Design review of a minibinder against archaeal NusA

The target was the probable transcription termination protein NusA from Archaea, possibly a single domain of it, with this sequence: MPDIRLTEEEIRYATLFESITGVTPIDVVIDPEYSRIIYVVQKNQAAIAVGRGGSNVKMLRQIVGKDVEIVESGDSPEELIKNSLYPAKVIMVKVTKAPSGAKVAITTVAPEDKGVAIGKNGRNIARAKLLARRYYDIEKIILA

The site was a mostly helical surface formed by two stretches of the target, one from Glu8 to Ile20 and the other around Met59 and Ile63. The binder was a 64-residue minibinder that started as: RFDFRALDPANERALVRLYRAIIAKGMSEEAFYDLFPLDSEEEAERFKAYMRRLLREAEEEEAQ

Backbone model:
Amino acid sequence: MPDIRLTEEEIRYATLFESITGVTPIDVVIDPEYSRIIYVVQKNQAAIAVGRGGSNVKMLRQIVGKDVEIVESGDSPEELIKNSLYPAKVIMVKVTKAPSGAKVAITTVAPEDKGVAIGKNGRNIARAKLLARRYYDIEKIILA
Amino acid sequence: RFDFRALDPANERALVRLYRAIIAKGMSEEAFYDLFPLDSEEEAERFKAYMRRLLREAEEEEAQ
């Protein structure tokens, strides 16, 4: 489990999130490449954080001027990767080691969801890679 | 686009909570205002005046 220490900027974003949603995030990941802030929340809190009709996320986006995404934490690398690829339907995740010793997650999604799993400009698979590396030191995700 | 003039009362209360939480954490007023993408220094000053009013009104309400 990573030692999650937030910078002052991340603390401001976490405080904003809690003030709007009523949910205390576990982690705040600022991702400049995709102009987004990724909030990691405890299991079963994503719907609460999103708010009725997405109202909370809409307000957060208006304030920060960036996209806002919410991912539920997982008790395992498999669960985290599944949650990180939402809304793609993940069939299976298998974590294994390459000959180099690097951790690799082989991930099967529903065939109709491969595009969703990748996302526009790779943004959705990039989110999963970022979180899998951050929490479980997984170097690579292969969509099978 | 953030438009503080269109906020409803629930959003106004959320701003007061946010402001107080930031100050309680030992951060500056600047840290609070830096969150908001306002188009000009003039709009930033108008937003500061608006926040001062919200904070004053919240204090008056709580004193009742």
């Amino acid at each position: 489990m990573p030692d999650i220490r937030l910078t002052e900027e991340e603390i401001r974003y976490a405080t904003l999130f809690e003030s709007i949603t009523g949910v205390t995030p576990i982690d705040v990941v600022i991702d400049p490449e995709y102009s987004r802030i990724i909030y990691v929340v405890q299991k079963n809190q994503a719907a609460i954080a999103v708010g009725r009709g997405g109202s909370n996320v809409k307000m957060l986006r208006q304030i920060v001027g960036k996209d806002v995404e919410i991912v539920e934490s997982g008790d395992s690398p498999e669960e985290l990767i599944k949650n990180s690829l939402y809304p793609a339907k993940v069939i299976m995740v298998k974590v294994t080691k390459a000959p180099s010793g690097a951790k690799v997650a082989i991930t099967t999604v529903a065939p109709e969801d491969k595009g969703v799993a990748i996302g526009k400009n790779g943004r959705n698979i990039a989110r999963a890679k970022l979180l899998a590396r951050r929490y479980y030191d997984i170097e690579k995700i292969i969509l099978a | 686009r953030f438009d503080f003039r269109a906020l409803d009362p629930a959003n106004e209360r959320a701003l007061v909570r946010l402001y107080r939480a930031i100050i309680a954490k030992g951060m500056s007023e600047e840290a609070f205002y830096d969150l908001f993408p306002l188009d000009s220094e003039e709009e930033a000053e108008r937003f500061k005046a608006y926040m001062r009013r919200l904070l004053r009104e919240a204090e008056e309400e709580e004193a009742q």

All structures and binding changes described here came from computational prediction, and none was measured in the lab.

The first round evaluated p.Ala21Gly, in the binder's first helix. This binder was predicted to bind more weakly than the starting design. Ala21 had only grazed target Thr15, and the glycine variant could not be placed reliably on the target. Glycine's flexibility may have destabilized the helix, and the starting sequence remained the working design.

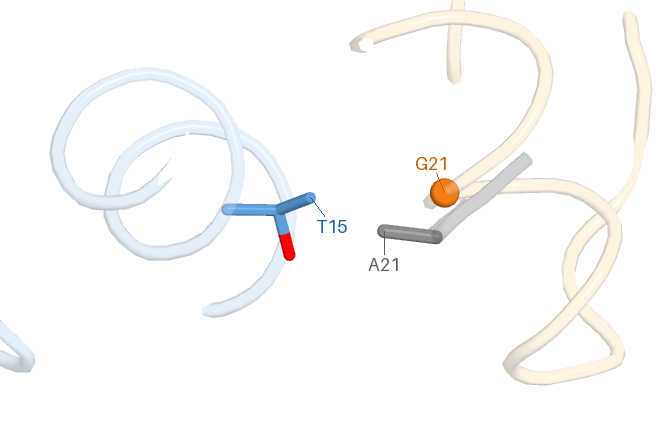
The p.Ala21Gly replacement beside target Thr15, with the old side chain in gray, the new residue in orange and the target in blue. Only one of the repeated predictions is pictured each time, with dashes for its possible hydrogen bonds; the text follows the consensus of the predictions, so the two can differ.

The p.Arg1Glu variant was expected to show weaker binding than the working design. Arg1, at the binder's amino terminus, had made marginal contact with target Gln62, and the variant had no dependable bound model. The charge reversal may have mattered, but that faint contact did not explain the loss.

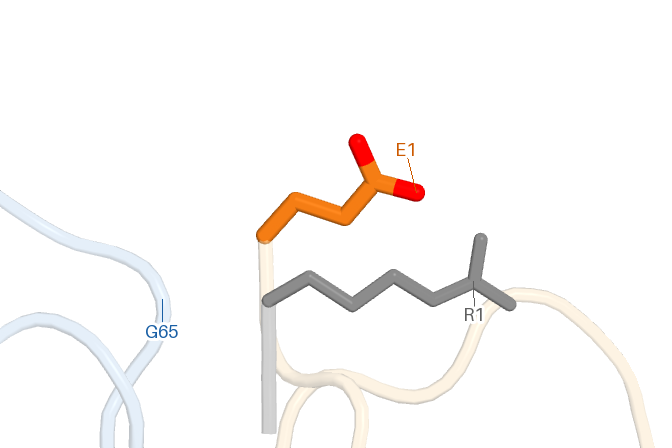
The p.Arg1Glu replacement, shown with target Gly65.

Introducing p.Ala21Gln brought a large decline in predicted binding. The alanine had brushed target Thr15, whereas glutamine left the binder's placement uncertain. With glycine also disfavored, the position seemed to need a residue both small and helix-forming, so alanine stayed.

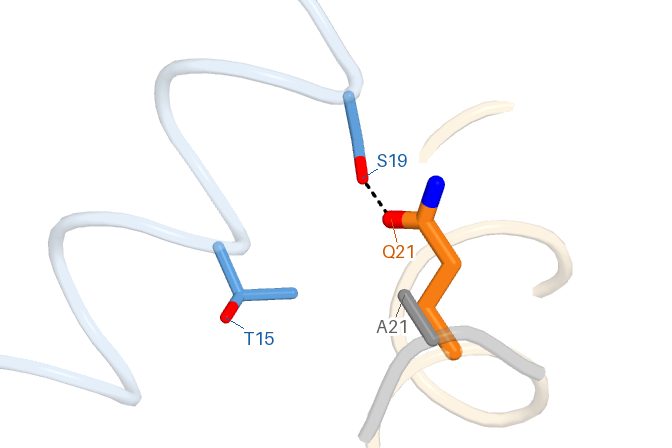
The p.Ala21Gln replacement with target Thr15 and Ser19.

The next round evaluated p.Ala31Pro, in the binder's second helix, and predicted binding was far weaker than for the working design. Ala31 had rested against target Arg12 and hydrogen-bonded to it through the binder backbone. No trustworthy complex emerged with proline, which lacks an amide hydrogen and may have distorted the helix presenting that contact.

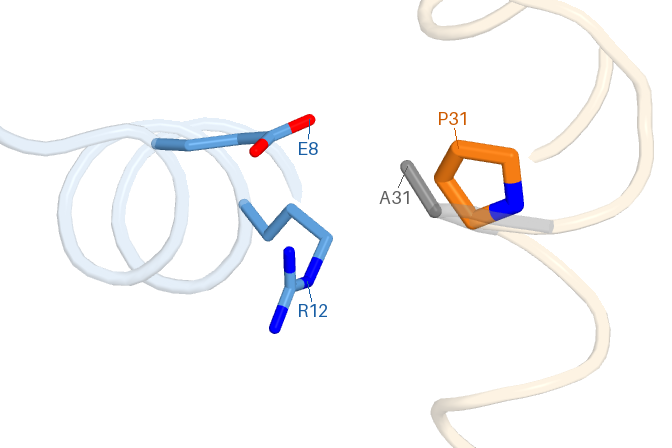
The p.Ala31Pro replacement with target Glu8 and Arg12.

The p.Met27Asn variant was expected to bind far more weakly than the working design. From the loop between the binder's helices, Met27 had lain against target Glu8, Ile11 and Arg12. The variant's binding mode was unresolved, but a short, polar asparagine probably could not cover the nonpolar parts of those side chains as methionine had.

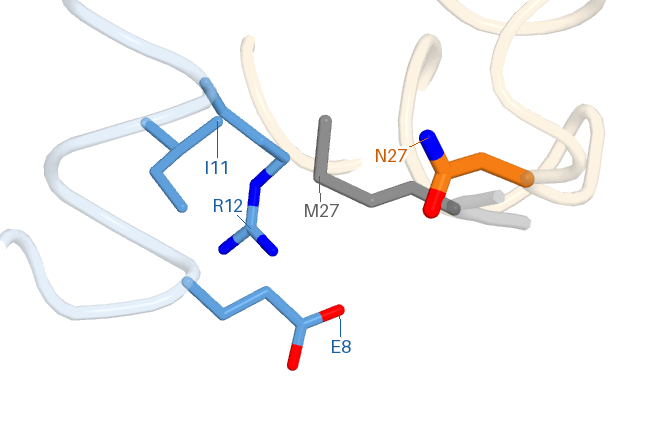
The p.Met27Asn replacement with target Glu8, Ile11 and Arg12.

Introducing p.Asn11Gly led to a decline in predicted binding. Asn11, in the binder's first helix, had leaned on target Met59, and the glycine variant found no convincing position on the target. Losing the side chain, loosening the helix or both could have been responsible. The working design was still the starting sequence.

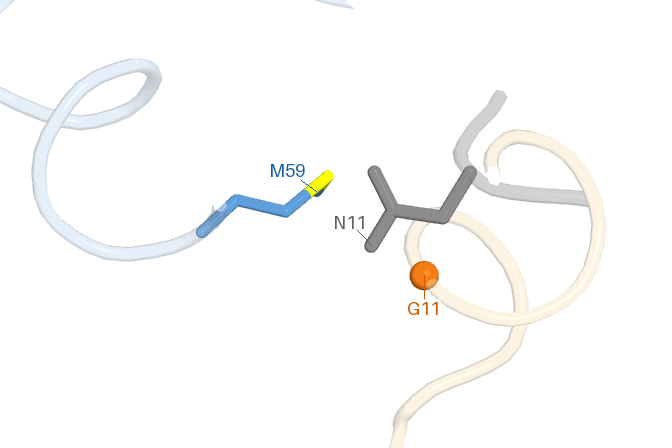
The p.Asn11Gly replacement beside target Met59.

The following round evaluated p.Asn11Gln. This binder was predicted to bind more strongly than the working design. Both amides contacted target Met59, so no new partner accounted for the gain. Glutamine's extra methylene may have fitted the methionine better, and it generally suits a helix better than asparagine or glycine does. The replacement was carried forward.

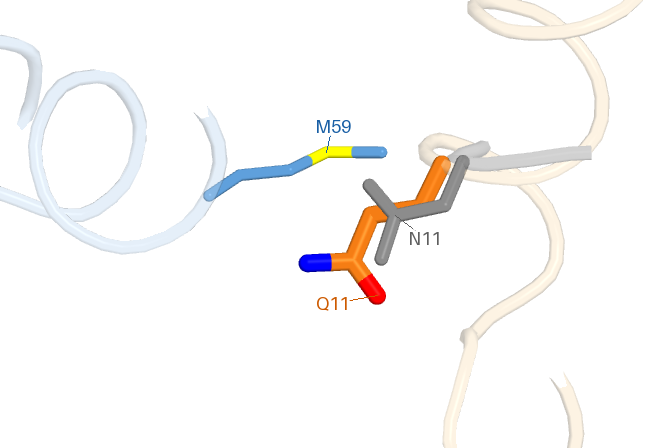
The p.Asn11Gln replacement beside target Met59.

The p.Leu18Ala variant was expected to show far stronger binding than the working design. Leu18, in the binder's first helix, had touched target Thr15, Leu16 and Ser19. Alanine kept the Leu16 contact and formed a hydrogen bond from its backbone to Ser19, while binder Leu35 also gained contact with Leu16. Leucine's bulk had probably held the surfaces apart, and the smaller residue let them settle together. Ala18 joined Gln11 in the working design.

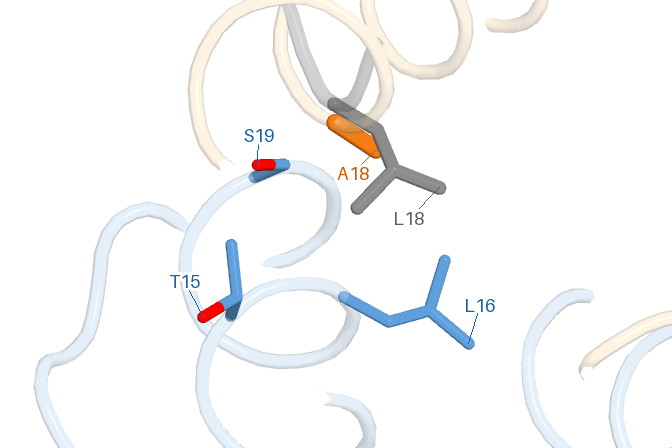
The p.Leu18Ala replacement with target Thr15, Leu16 and Ser19.

Introducing p.Ala14Thr produced no real shift in predicted binding. In the binder's first helix, Ala14 had sat against target Ile20, and threonine reached Met59 as well. However, binder Ala18 lost both its contact with target Leu16 and its hydrogen bond to Ser19. The local gain seemed to be offset one helical turn away, and alanine was retained.

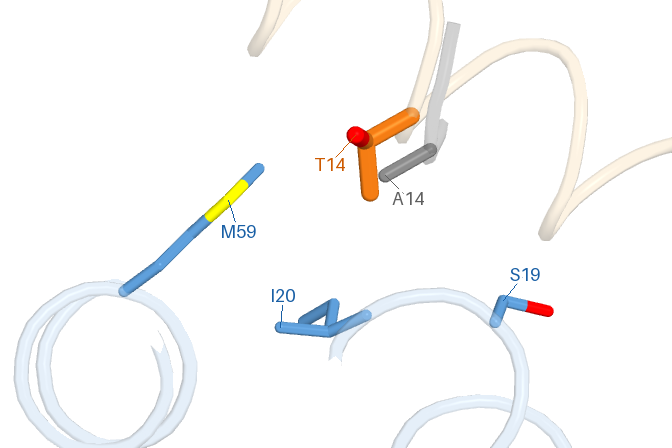
The p.Ala14Thr replacement with target Ser19, Ile20 and Met59.

Another round evaluated p.Phe2Leu, in the binder's amino-terminal loop. This binder was predicted to bind about as strongly as the working design. Like phenylalanine, leucine lay against target Gln62 and Ile63, and it added a main-chain hydrogen bond with the Gln62 backbone. An aromatic ring appeared unnecessary here, but the replacement offered no advantage and was not kept.

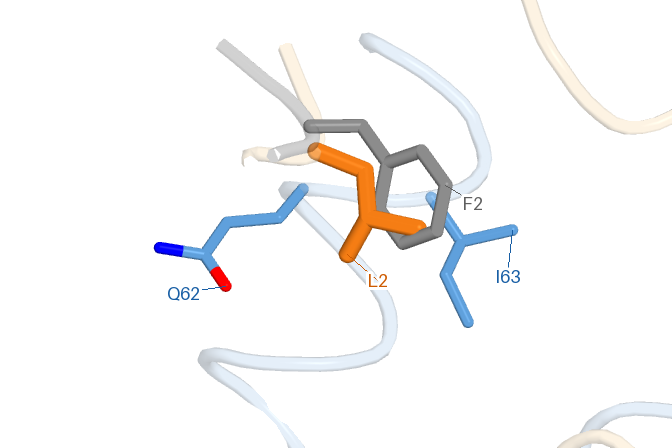
The p.Phe2Leu replacement with target Gln62 and Ile63.

The p.Phe36Leu variant was expected to show far weaker binding than the working design. In the loop after the binder's second helix, either residue contacted target Ile63, so the contacts alone did not explain the drop. The broad, flat ring may have covered Ile63 better or braced the binder's own fold. Phe36 stayed.

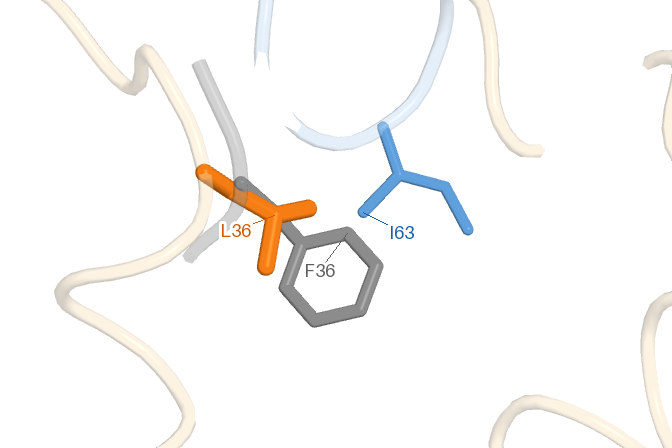
The p.Phe36Leu replacement beside target Ile63.

Introducing p.Gln11Arg gave a decline in computed binding. Arginine preserved glutamine's contact with target Met59 and added hydrogen bonds to Ser55, including its backbone, and to Asn56. Those bonds may not have repaid the cost of immobilizing a long, charged side chain and stripping some of its water. Glutamine was retained.

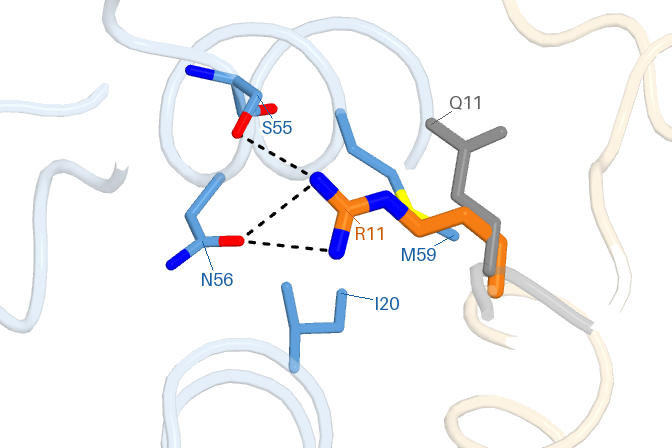
The p.Gln11Arg replacement with target Ile20, Ser55, Asn56 and Met59.

The next round evaluated p.Leu15Val, in the binder's first helix, and predicted binding roughly matched that of the working design. Leucine had pressed against target Met59, while the shorter valine only skimmed Met59 and Ile63. Close packing from this position apparently contributed little, and the replacement was not adopted.

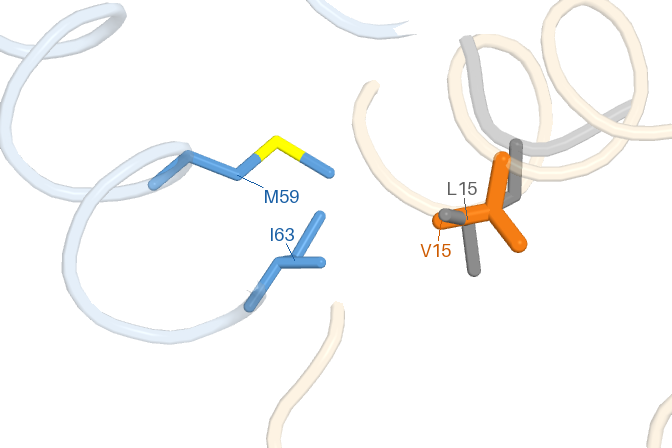
The p.Leu15Val replacement with target Met59 and Ile63.

The p.Leu35Ile variant was expected to bind more weakly than the working design. From the binder's second helix, Leu35 had spanned target Arg12, Tyr13 and Leu16, but isoleucine reached only Arg12. Since the two residues are the same size, shape was the likely cause, with isoleucine branching closer to the backbone. Leucine was kept.

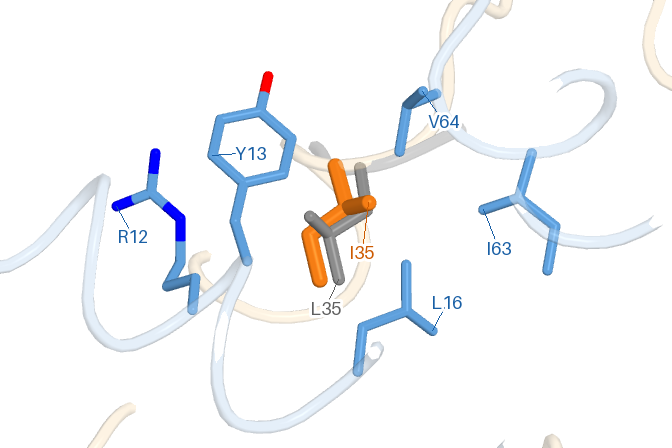
The p.Leu35Ile replacement with target Arg12, Tyr13, Leu16, Ile63 and Val64.

Introducing p.Pro37Val yielded an improvement in predicted binding. Pro37, in the loop after the binder's second helix, had rested on target Ile63 and Val64. Valine contacted Val64 and Gly65, and its backbone hydrogen-bonded to that of Ile63, although binder Met27 lost touch with target Ile11. Unlike proline, valine has an amide hydrogen to donate, which plausibly allowed the new bond while the side chain stayed nonpolar. Val37 entered the working design.

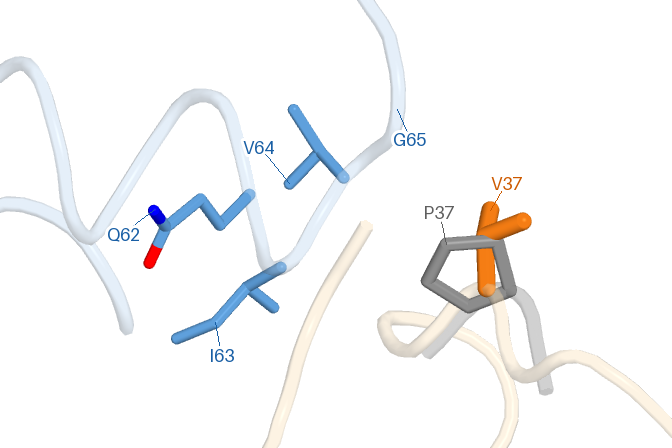
The p.Pro37Val replacement with target Gln62, Ile63, Val64 and Gly65.

A further round evaluated p.Lys25Leu, in the binder's first helix. This binder was predicted to bind about as well as the working design. Lysine had by then been lying against target Ile11, whereas leucine only brushed Ile11 and Thr15. Binder Met27 regained target Ile11, but binder Ala31 lost its packing against target Arg12. These changes seemed to cancel, and lysine stayed.

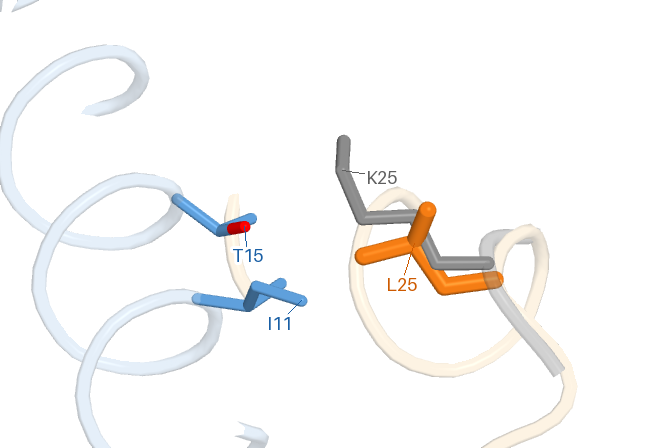
The p.Lys25Leu replacement with target Ile11 and Thr15.

The best design combined p.Asn11Gln, p.Leu18Ala and p.Pro37Val. Its interface was modelled with confidence, and its predicted binding was far stronger than at the start. Its sequence was: RFDFRALDPAQERALVRAYRAIIAKGMSEEAFYDLFVLDSEEEAERFKAYMRRLLREAEEEEAQ

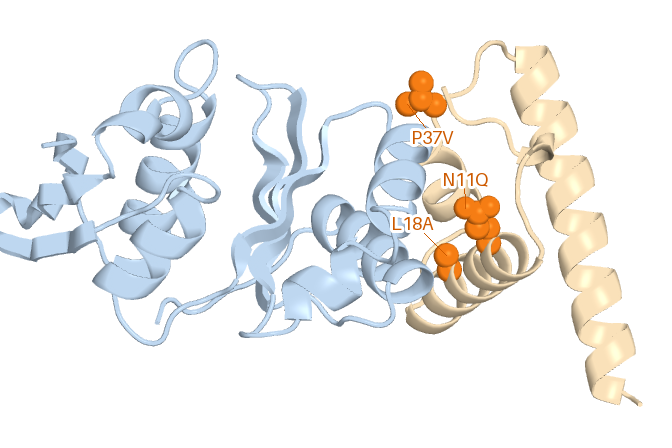
The whole final complex, with the target in pale blue, the binder in pale orange and the side chains that differ from the start as orange spheres.

Along the target helix from Glu8 to Ile20, the predictions favored small residues where the binder came close and longer nonpolar ones where it had to reach. Alanine was preferred at binder position 18, against target Leu16 and Ser19, at position 21, near Thr15, and at position 31, against Arg12. Binder Met27 covered target Glu8 and Arg12, and binder Leu35 spanned Arg12, Tyr13 and Leu16. Binder Arg17 hydrogen-bonded to the target's Ser19 backbone and binder Ile22 contacted Thr15, though neither was varied.

Along the target stretch from Met59 to Gly65, the predictions favored glutamine at binder position 11 against Met59, phenylalanine at 36 against Ile63, and valine at 37, with a backbone free to bond to Ile63. Binder positions 2, 14, 15 and 25 each tolerated the one alternative tried. The choices to avoid, by the same predictions, were glycine at 11 or 21, bulkier residues at 18 or 21, proline at 31 or 37, glutamate at 1, arginine at 11, a short polar residue at 27, and the seemingly conservative isoleucine at 35 and leucine at 36.